# Side-chain swaps in a minibinder against UbiE

The target is the bacterial ubiquinone/menaquinone biosynthesis C-methylase UbiE.

Target sequence: MEKEDREAADPFETVAETYDKLLVPALFGQWAAPVANSASVREGQRVLDVACGTGVLARALAQRVGPAGAVSALDINPAMLAVARKKGDPAIDWQEGSAEQLPYGDAQFDAVVSQFGLMLFPDPGRALREMRRVLAPGGRLAVAVFDSLDTLPAYAALADIYARVVAEEVGQALRSPFSLGDTDVLASYFNGAGIDDVVISRAEGRARFPDVDTMVAADVRGWFPFAQIRLDDQTVGTVTREAEQALAAFIGADGAVEFPLPVHIATAVRA

Starting minibinder: MNIFFKWSILFLLHYLLYHNKDDPELQKLAEELIELFKTSSDGENVDRKLEIFKEIAERSPRARFYYEEFKRYVEEMRR

Structure prediction before any mutation:
């Protein structure tokens, strides 16, 4: 009886744990310092992390602001927050909520940051208006998004494989996170949100997965289930074999998959 | 409709099914709404989708944002 209550791990938390184990080290962890730097986060500030995921940026912010500061971190996905709370600093205020309707008052934060969430919001413009609303006058906003897919041939090839082997919709699922890489389009969302003085800087990171199997598993187990995309083992095997061929130029002697990961960091100061 | 928003709706509904196994009315509503989103286009059955979604949102605060956003989407389509 009691074993049955604990027998099945929460499947959504399992996906978030896989995201944290496989995607954060490969793609996301490296950006916490650059994003915090771009927002000029310093000791004593009140800072909001929007779309915090499993909390890698929020934890870095907590170290920067110190005990005199405060970090609030928001994500719409309760499974991401469950993992973040388990790993997190008890001083971080974790909040379930939408970026398009932030549950905070006007002008509450000295800095607002978000990394790799904006491209996933139903209405990025509304989210930016909310980020501006909660930011104090003189406060700083920093938002990181991926560069466009044509600068990321490894993911372009993998998306093509998913489209052909699985379905066009699955290929589009992988392409969609790179949809805000056109800086004119990105700037237009900021301008539409009343943020006229946005500065967009390109930064070069590196993606690194231990092997192709792990890169595919990061999609299949680390976020596809949140999109209700399920692949059987035979299909995963086919995708992996084709990815090994298509990504050969990015595979080192140790089997690691490594490639440049260009990112845009958009910054603004609220007047 | 934005594909991430559609996925977010489906995620919400499956999350509610998993975490509310003891609420047979919510189970029935969520299962019906999942089926409608999977088997009809964004513009089909919108009144029934809205009706069910509203009932889910009344029972689950987590669903309220998604319902209001879907309602806004339908209103914009009808203009």
């Amino acid at each position: 009886m009691e074993k049955e209550d604990r027998e099945a791990a929460d499947p959504f938390e399992t996906v978030a744990e896989t995201y944290d184990k496989l995607l954060v080290p490969a793609l996301f962890g490296q950006w916490a310092a650059p994003v915090a730097n771009s927002a000029s986060v310093r000791e004593g500030q009140r800072v909001l992390d929007v779309a915090c995921g499993t909390g890698v940026l929020a934890r870095a912010l907590a170290q920067r602001v110190g005990p005199a500061g405060a970090v609030s971190a928001l994500d719409i996905n309760p499974a991401m927050l469950a993992v973040a709370r388990k790993k997190g600093d008890p001083a971080i205020d974790w909040q379930e909520g939408s970026a398009e309707q932030l549950p905070y008052g006007d002008a509450q934060f000295d800095a607002v940051v978000s990394q790799f969430g904006l491209m996933l919001f139903p209405d990025p413009g509304r989210a930016l208006r909310e980020m501006r609303r909660v930011l104090a006058p003189g406060g700083r906003l920093a938002v990181a998004v991926f560069d466009s897919l044509d600068t990321l041939p490894a993911y372009a090839a993998l998306a093509d494989i998913y489209a052909r082997v699985v379905a066009e919709e699955v290929g589009q699922a992988l392409r969609s996170p790179f949809s805000l890489g056109d800086t004119d389009v990105l700037a237009s969302y900021f301008n539409g949100a009343g943020i006229d003085d946005v500065v967009i800087s390109r930064a070069e990171g590196r993606a690194r997965f231990p092997d192709v199997d792990t890169m595919v598993a990061a999609d299949v187990r680390g976020w596809f289930p949140f999109a209700q995309i399920r692949l059987d083992d035979q299909t995963v095997g086919t995708v992996t074999r084709e990815a090994e061929q298509a990504l050969a130029a990015f595979i080192g002697a140790d089997g690691a998959v490594e490639f440049p990961l260009p990112v845009h960091i958009a910054t603004a100061v609220r007047a | 409709m934005n594909i991430f928003f559609k996925w977010s709706i489906l995620f919400l509904l499956h999350y509610l099914l998993y975490h509310n196994k003891d609420d047979p009315e919510l189970q029935k509503l969520a299962e019906e709404l999942i089926e409608l989103f999977k088997t009809s286009s964004d513009g089909e059955n919108v009144d029934r989708k809205l009706e069910i979604f509203k009932e889910i949102a009344e029972r689950s605060p987590r669903a309220r944002f998604y319902y209001e956003e879907f309602k806004r989407y339908v209103e914009e389509m009808r203009r």

All structures and binding outcomes described here are computed predictions, not measurements.

## Tyr73Gln

Tyr73Gln, in binder helix 4, gives a better predicted binder and is kept. The tyrosine has no stable partner, whereas glutamine grazes target Pro122, and binder Glu69 now also rests against that proline. The gain may reflect a closer local fit.

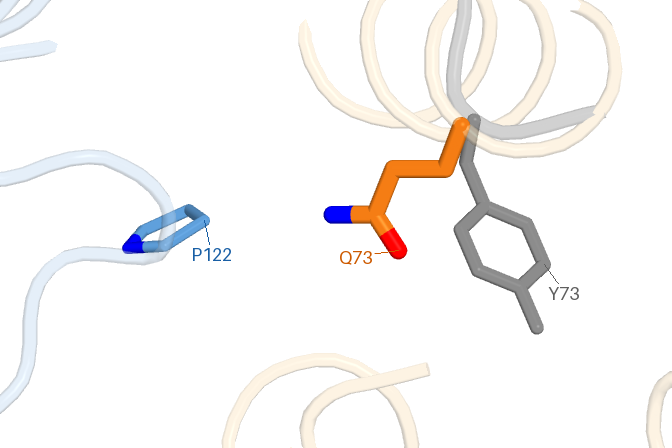
Tyr73Gln near target Pro122, with the old side chain gray, the new one orange and the target residue blue. Dashes in these pictures mark polar contacts in a single prediction; the text follows the consensus of the predictions, so the two can differ.

## Trp7Asn and Phe65Gly

Together, Trp7Asn in helix 1 and Phe65Gly in helix 4 are predicted to be severely damaging. The tryptophan covers target Ala173 and Ala227, and the phenylalanine meets target Ile76, Ser98 and Glu100. Without both rings the binder cannot be placed reliably, though this variant cannot apportion the blame.

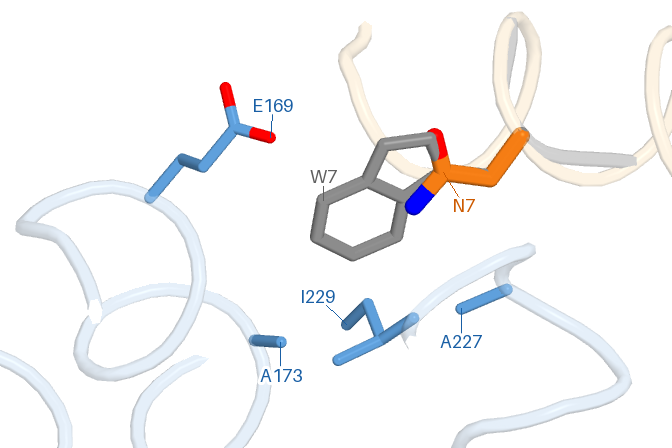
Trp7Asn overlaid on the earlier pose, beside target Glu169, Ala173, Ala227 and Ile229.

## Trp7Asn

Trp7Asn alone yields a far poorer predicted binder than the best design so far, again without a convincing binding mode. This swap is therefore sufficient for the loss. Small, polar asparagine probably cannot replace a broad indole ring over the target's two alanines.

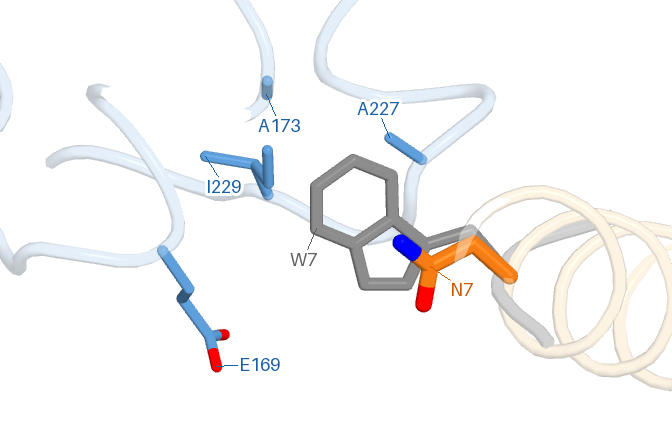
Trp7Asn on the earlier pose, with target Glu169, Ala173, Ala227 and Ile229.

## Arg62His and Arg72Leu

The helix 4 pair Arg62His and Arg72Leu is predicted to be advantageous, and both are carried forward. His62 stays against target Pro78 and replaces a salt bridge to target Glu96 with packing and a hydrogen bond. Leu72 gives up a salt bridge to target Asp123 but lies against target Arg126, removing a close approach of positive charges. Binder Tyr66 also gains a hydrogen bond to the backbone of target Ile76. Either swap could be responsible.

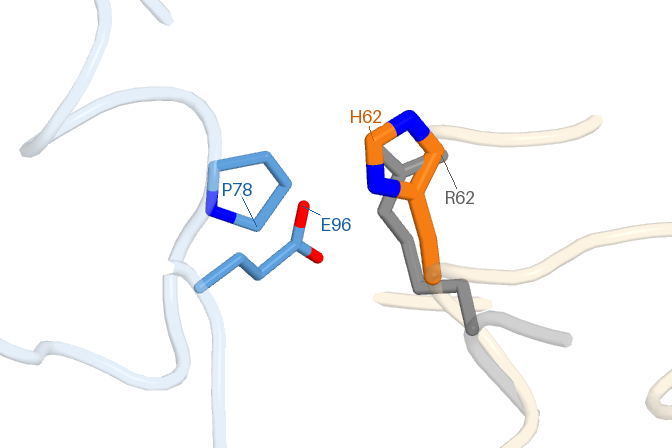
Arg62His beside target Pro78 and Glu96.

## Phe11His

Phe11His, in helix 1, makes a much poorer predicted binder. Phenylalanine sits among target Phe12, Asn77, Pro78 and Phe226, while the histidine variant finds no dependable placement. This largely nonpolar site seems to need more than a flat ring, and histidine is smaller and costlier to take out of water.

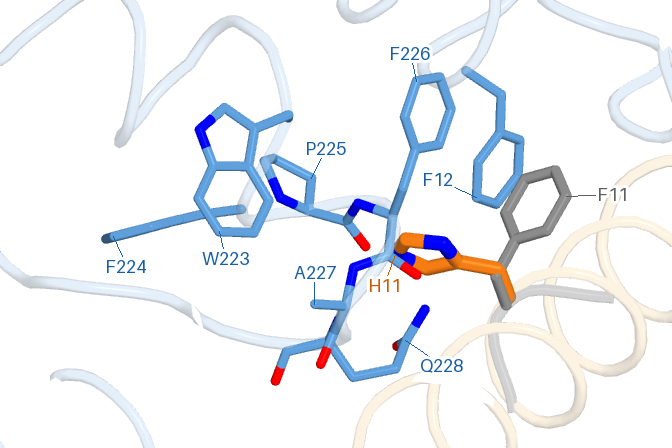
Phe11His overlaid on the earlier pose, with target residues including Phe12, Trp223 and Phe226.

## Glu68Asn and Leu72Glu

Combining Glu68Asn and Leu72Glu in helix 4 is predicted to be highly damaging. Beforehand, Glu68 skims target Gln101 and Leu72 rests on target Arg126; afterward, the complex is too uncertain to read. Glutamate might be expected to suit a neighboring arginine, so the contacts offer no clear explanation.

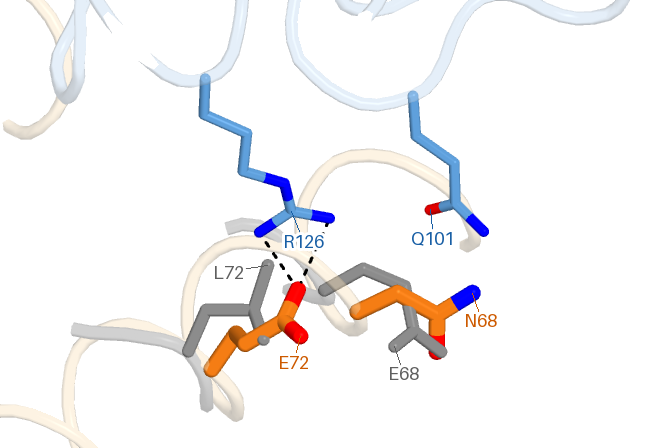
Leu72Glu and Glu68Asn with target Gln101 and Arg126.

## Glu69Arg and Leu72Val

The variant with Glu69Arg and Leu72Val is a poorer predicted binder. Binder Glu69 pairs with target Arg126 but lies near target Glu100. Arginine reverses this, pairing with Glu100 while approaching Arg126, so a repulsion remains. The shorter Val72 loses steady contact, and binder Tyr66 loses its hydrogen bond to the target backbone. Any of these may contribute.

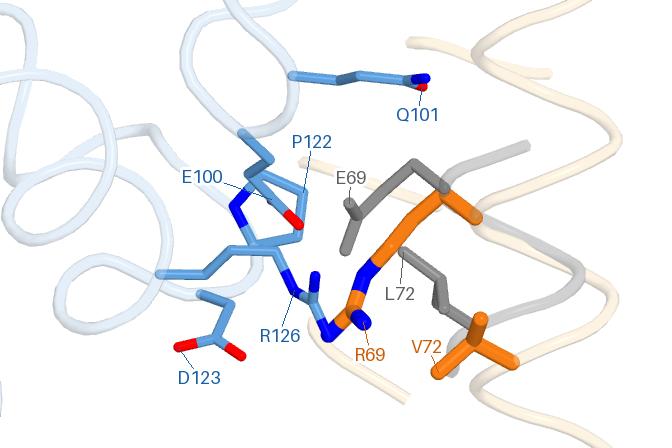
Glu69Arg and Leu72Val with target residues including Glu100, Pro122 and Arg126.

## His19Asn

His19Asn, in helix 1, is predicted to be very damaging. Histidine forms a hydrogen bond with target Asp10, and the variant has no trustworthy bound structure. Asparagine can also donate hydrogen bonds, but perhaps lacks the reach or geometry needed here.

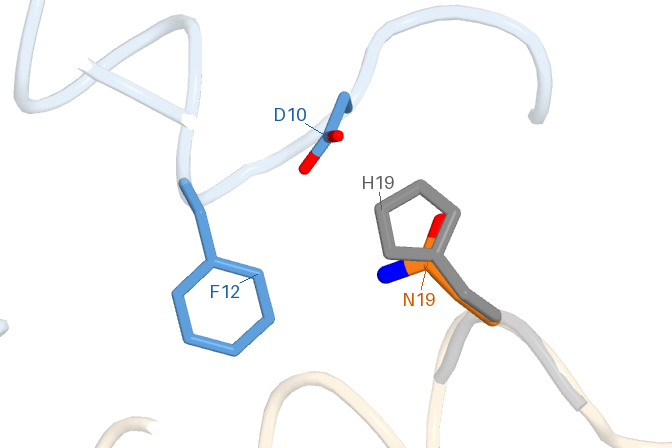
His19Asn overlaid on the earlier pose, near target Asp10 and Phe12.

## Tyr66Asn

A far poorer predicted binder results from Tyr66Asn in helix 4. Tyrosine both lies against target Ile76 and hydrogen-bonds to its backbone. Asparagine is probably too short to do both, and the binder's position becomes uncertain.

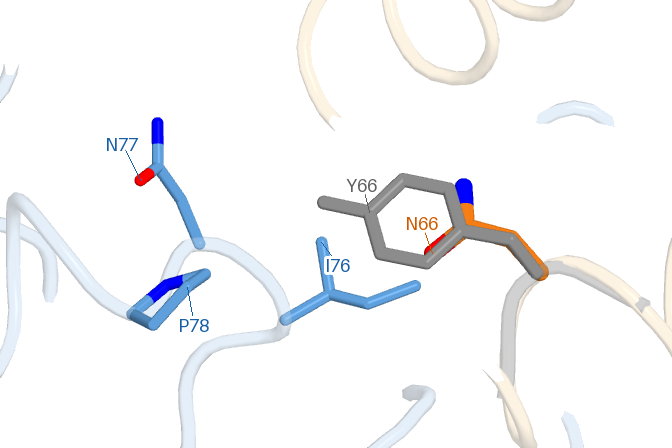
Tyr66Asn overlaid on the earlier pose, near target Ile76, Asn77 and Pro78.

## Glu69Ser

Glu69Ser is predicted to be advantageous and joins the best design so far. Serine surrenders the salt bridge to target Arg126 but turns a like-charge encounter with target Glu100 into a hydrogen bond. Binder Phe4 also gains contact with target Ser176 and Pro177. Between opposite target charges, a small neutral hydroxyl plausibly fits because it repels neither.

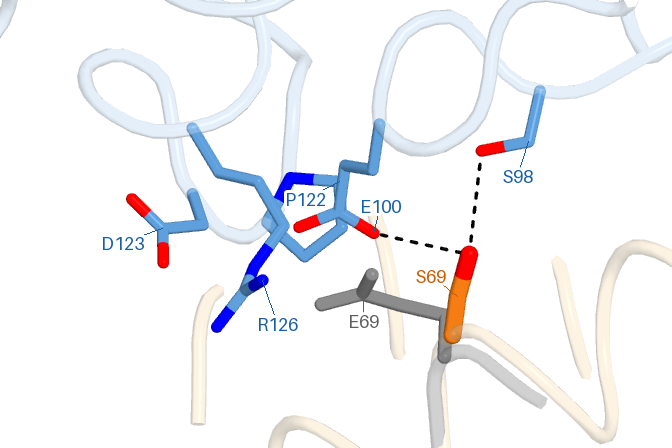
Glu69Ser with target residues including Ser98, Glu100 and Arg126.

## Trp7Asn in the Ser69 design

Applied to the updated design, Trp7Asn again gives a far poorer predicted binder, with no reliable placement. The changes in helix 4 apparently cannot compensate for uncovering target Ala173 and Ala227.

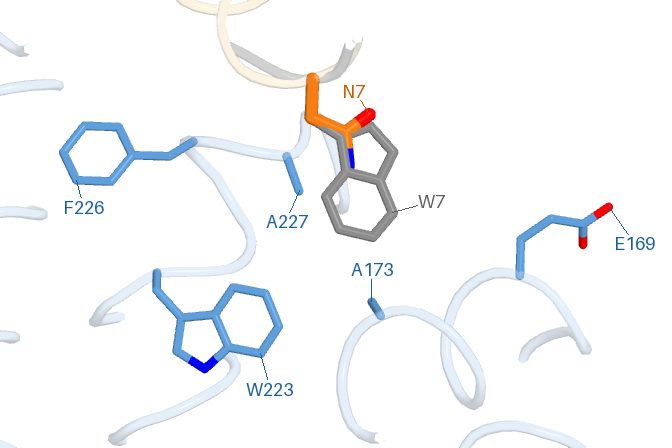
Trp7Asn overlaid on the earlier pose, with target residues including Ala173, Trp223 and Ala227.

## His14Glu and Phe65Gly

His14Glu in helix 1 and Phe65Gly in helix 4 produce a better predicted binder, and both are retained. Glu14 stays against target Phe12 and trades a hydrogen bond with target Gln228 for a salt bridge with target Arg230. Gly65 only brushes target Ile76 and Ser98, where the ring had covered Ile76, Glu96 and Gly97. The salt bridge is a plausible source of the gain, although neither swap is tested alone. The ring is dispensable in this setting.

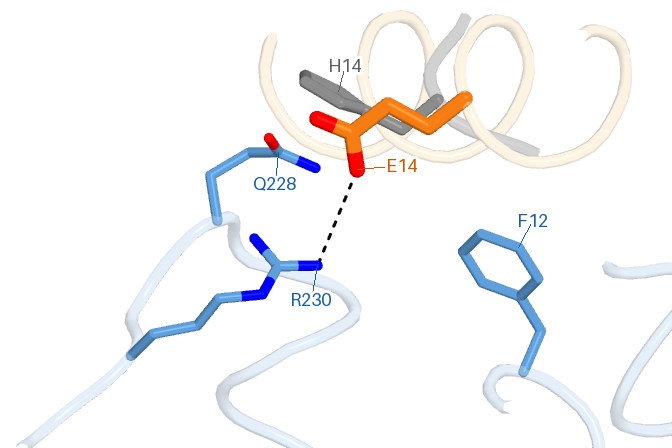
His14Glu with target Phe12, Gln228 and Arg230.

## Trp7Ile and Tyr18Ser

In helix 1, Trp7Ile with Tyr18Ser is predicted to be strongly damaging. Isoleucine keeps target Ala227 and reaches Phe226 but loses Ala173 and Gln228. Serine keeps none of tyrosine's contacts with target Asp10, Pro11 and Phe12. The binder also sits differently, suggesting that one or both rings help set its orientation.

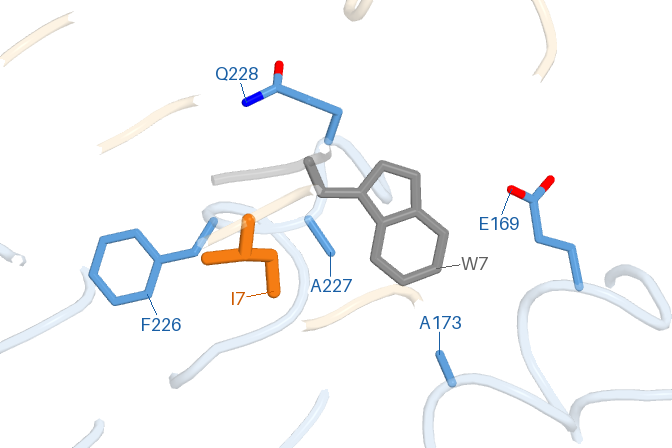
Trp7Ile with target residues including Ala173, Phe226, Ala227 and Gln228.

## Glu76Lys

Glu76Lys, in helix 4, is predicted to be tolerated, with essentially no change, and is not adopted. Glutamate has no lasting partner, while lysine forms a salt bridge with target Asp123. The attraction may be offset by the cost of desolvating and ordering a flexible side chain.

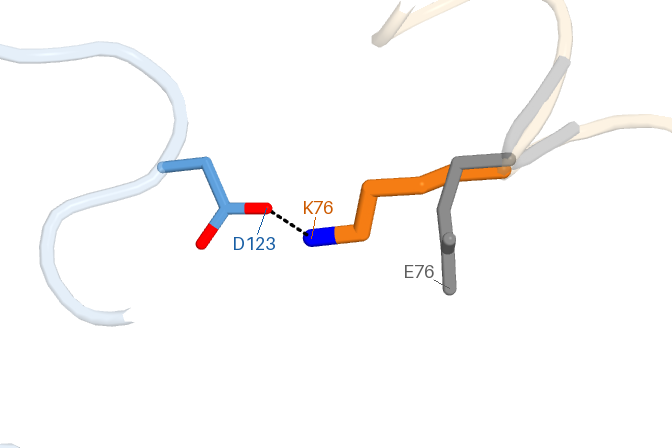
Glu76Lys beside target Asp123.

## Glu68Gly

With Glu68Gly, the design is a much poorer predicted binder. Packing against target Gln101 dwindles to a faint touch, binder Phe4 loses target Trp223, and binder Leu72 loses target Glu100. These modest changes may not explain so large a loss; a second glycine near binder Gly65 could also destabilize helix 4.

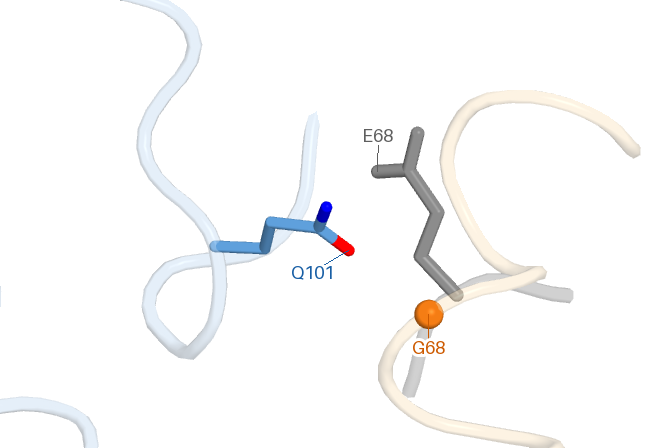
Glu68Gly beside target Gln101.

## Pro61Thr

Pro61Thr, in helix 4, leaves predicted binding about level and is not kept. Both residues make only glancing contact with target Glu96, so little seems to depend on the choice.

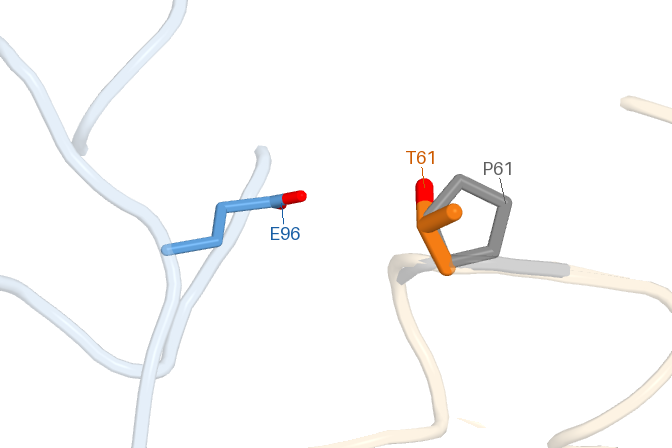
Pro61Thr beside target Glu96.

## Gly65Asn

Gly65Asn is predicted to be tolerated without real gain, so glycine stays. Asparagine lies against target Ile76 and Gly97 and hydrogen-bonds to the backbone of target Glu96. Meanwhile, binder Glu68 loses target Gln101, and binder Leu72 exchanges target Glu100 for Gln101. The gains and losses may cancel.

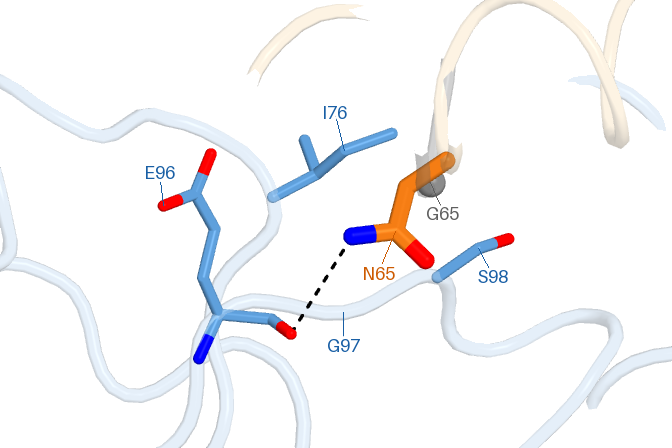
Gly65Asn with target Ile76, Glu96, Gly97 and Ser98.

## The final design

The best design overall carries His14Glu, Arg62His, Phe65Gly, Glu69Ser, Arg72Leu and Tyr73Gln. It is a far better predicted binder than the start, with a confidently modelled interface.

Final sequence: MNIFFKWSILFLLEYLLYHNKDDPELQKLAEELIELFKTSSDGENVDRKLEIFKEIAERSPHARGYYESFKLQVEEMRR

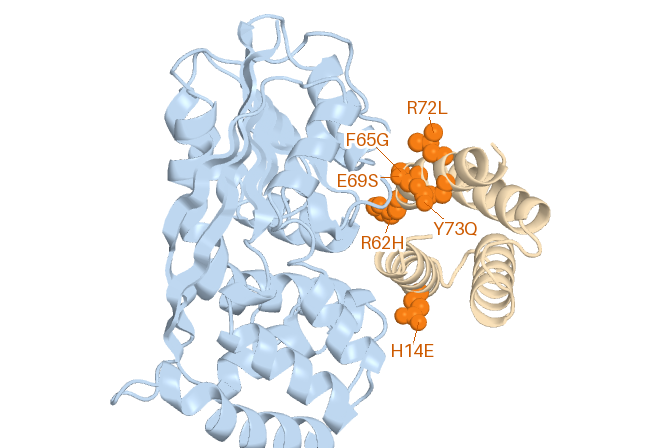
The final complex, with the target pale blue, the binder pale orange and side chains that differ from the start as orange spheres.

## What UbiE wants from a binder

The predictions favor an aromatic face on binder helix 1, with Trp7 over target Ala173 and Ala227 and Phe11 among target Phe12, Pro78 and Phe226. Binder Phe4, Phe5, Tyr15 and Tyr18 extend this face, though none is tested alone. Binder His19, bonded to target Asp10, and binder Tyr66, against target Ile76, also appear important.

Around these anchors, the predictions favor side chains suited to the local charges, most clearly a small neutral one at binder position 69, between target Glu100 and Arg126. Glutamine is preferred to tyrosine at 73. Paired swaps support binder Glu14 near target Arg230, binder His62 near target Glu96 and binder Leu72 near target Arg126. Binder positions 61, 65 and 76 allow some variation.

The predictions argue against smaller polar replacements at binder positions 7, 11, 19 and 66, and against glycine at 68 alongside Gly65. An added salt bridge or hydrogen bond does not necessarily improve predicted binding.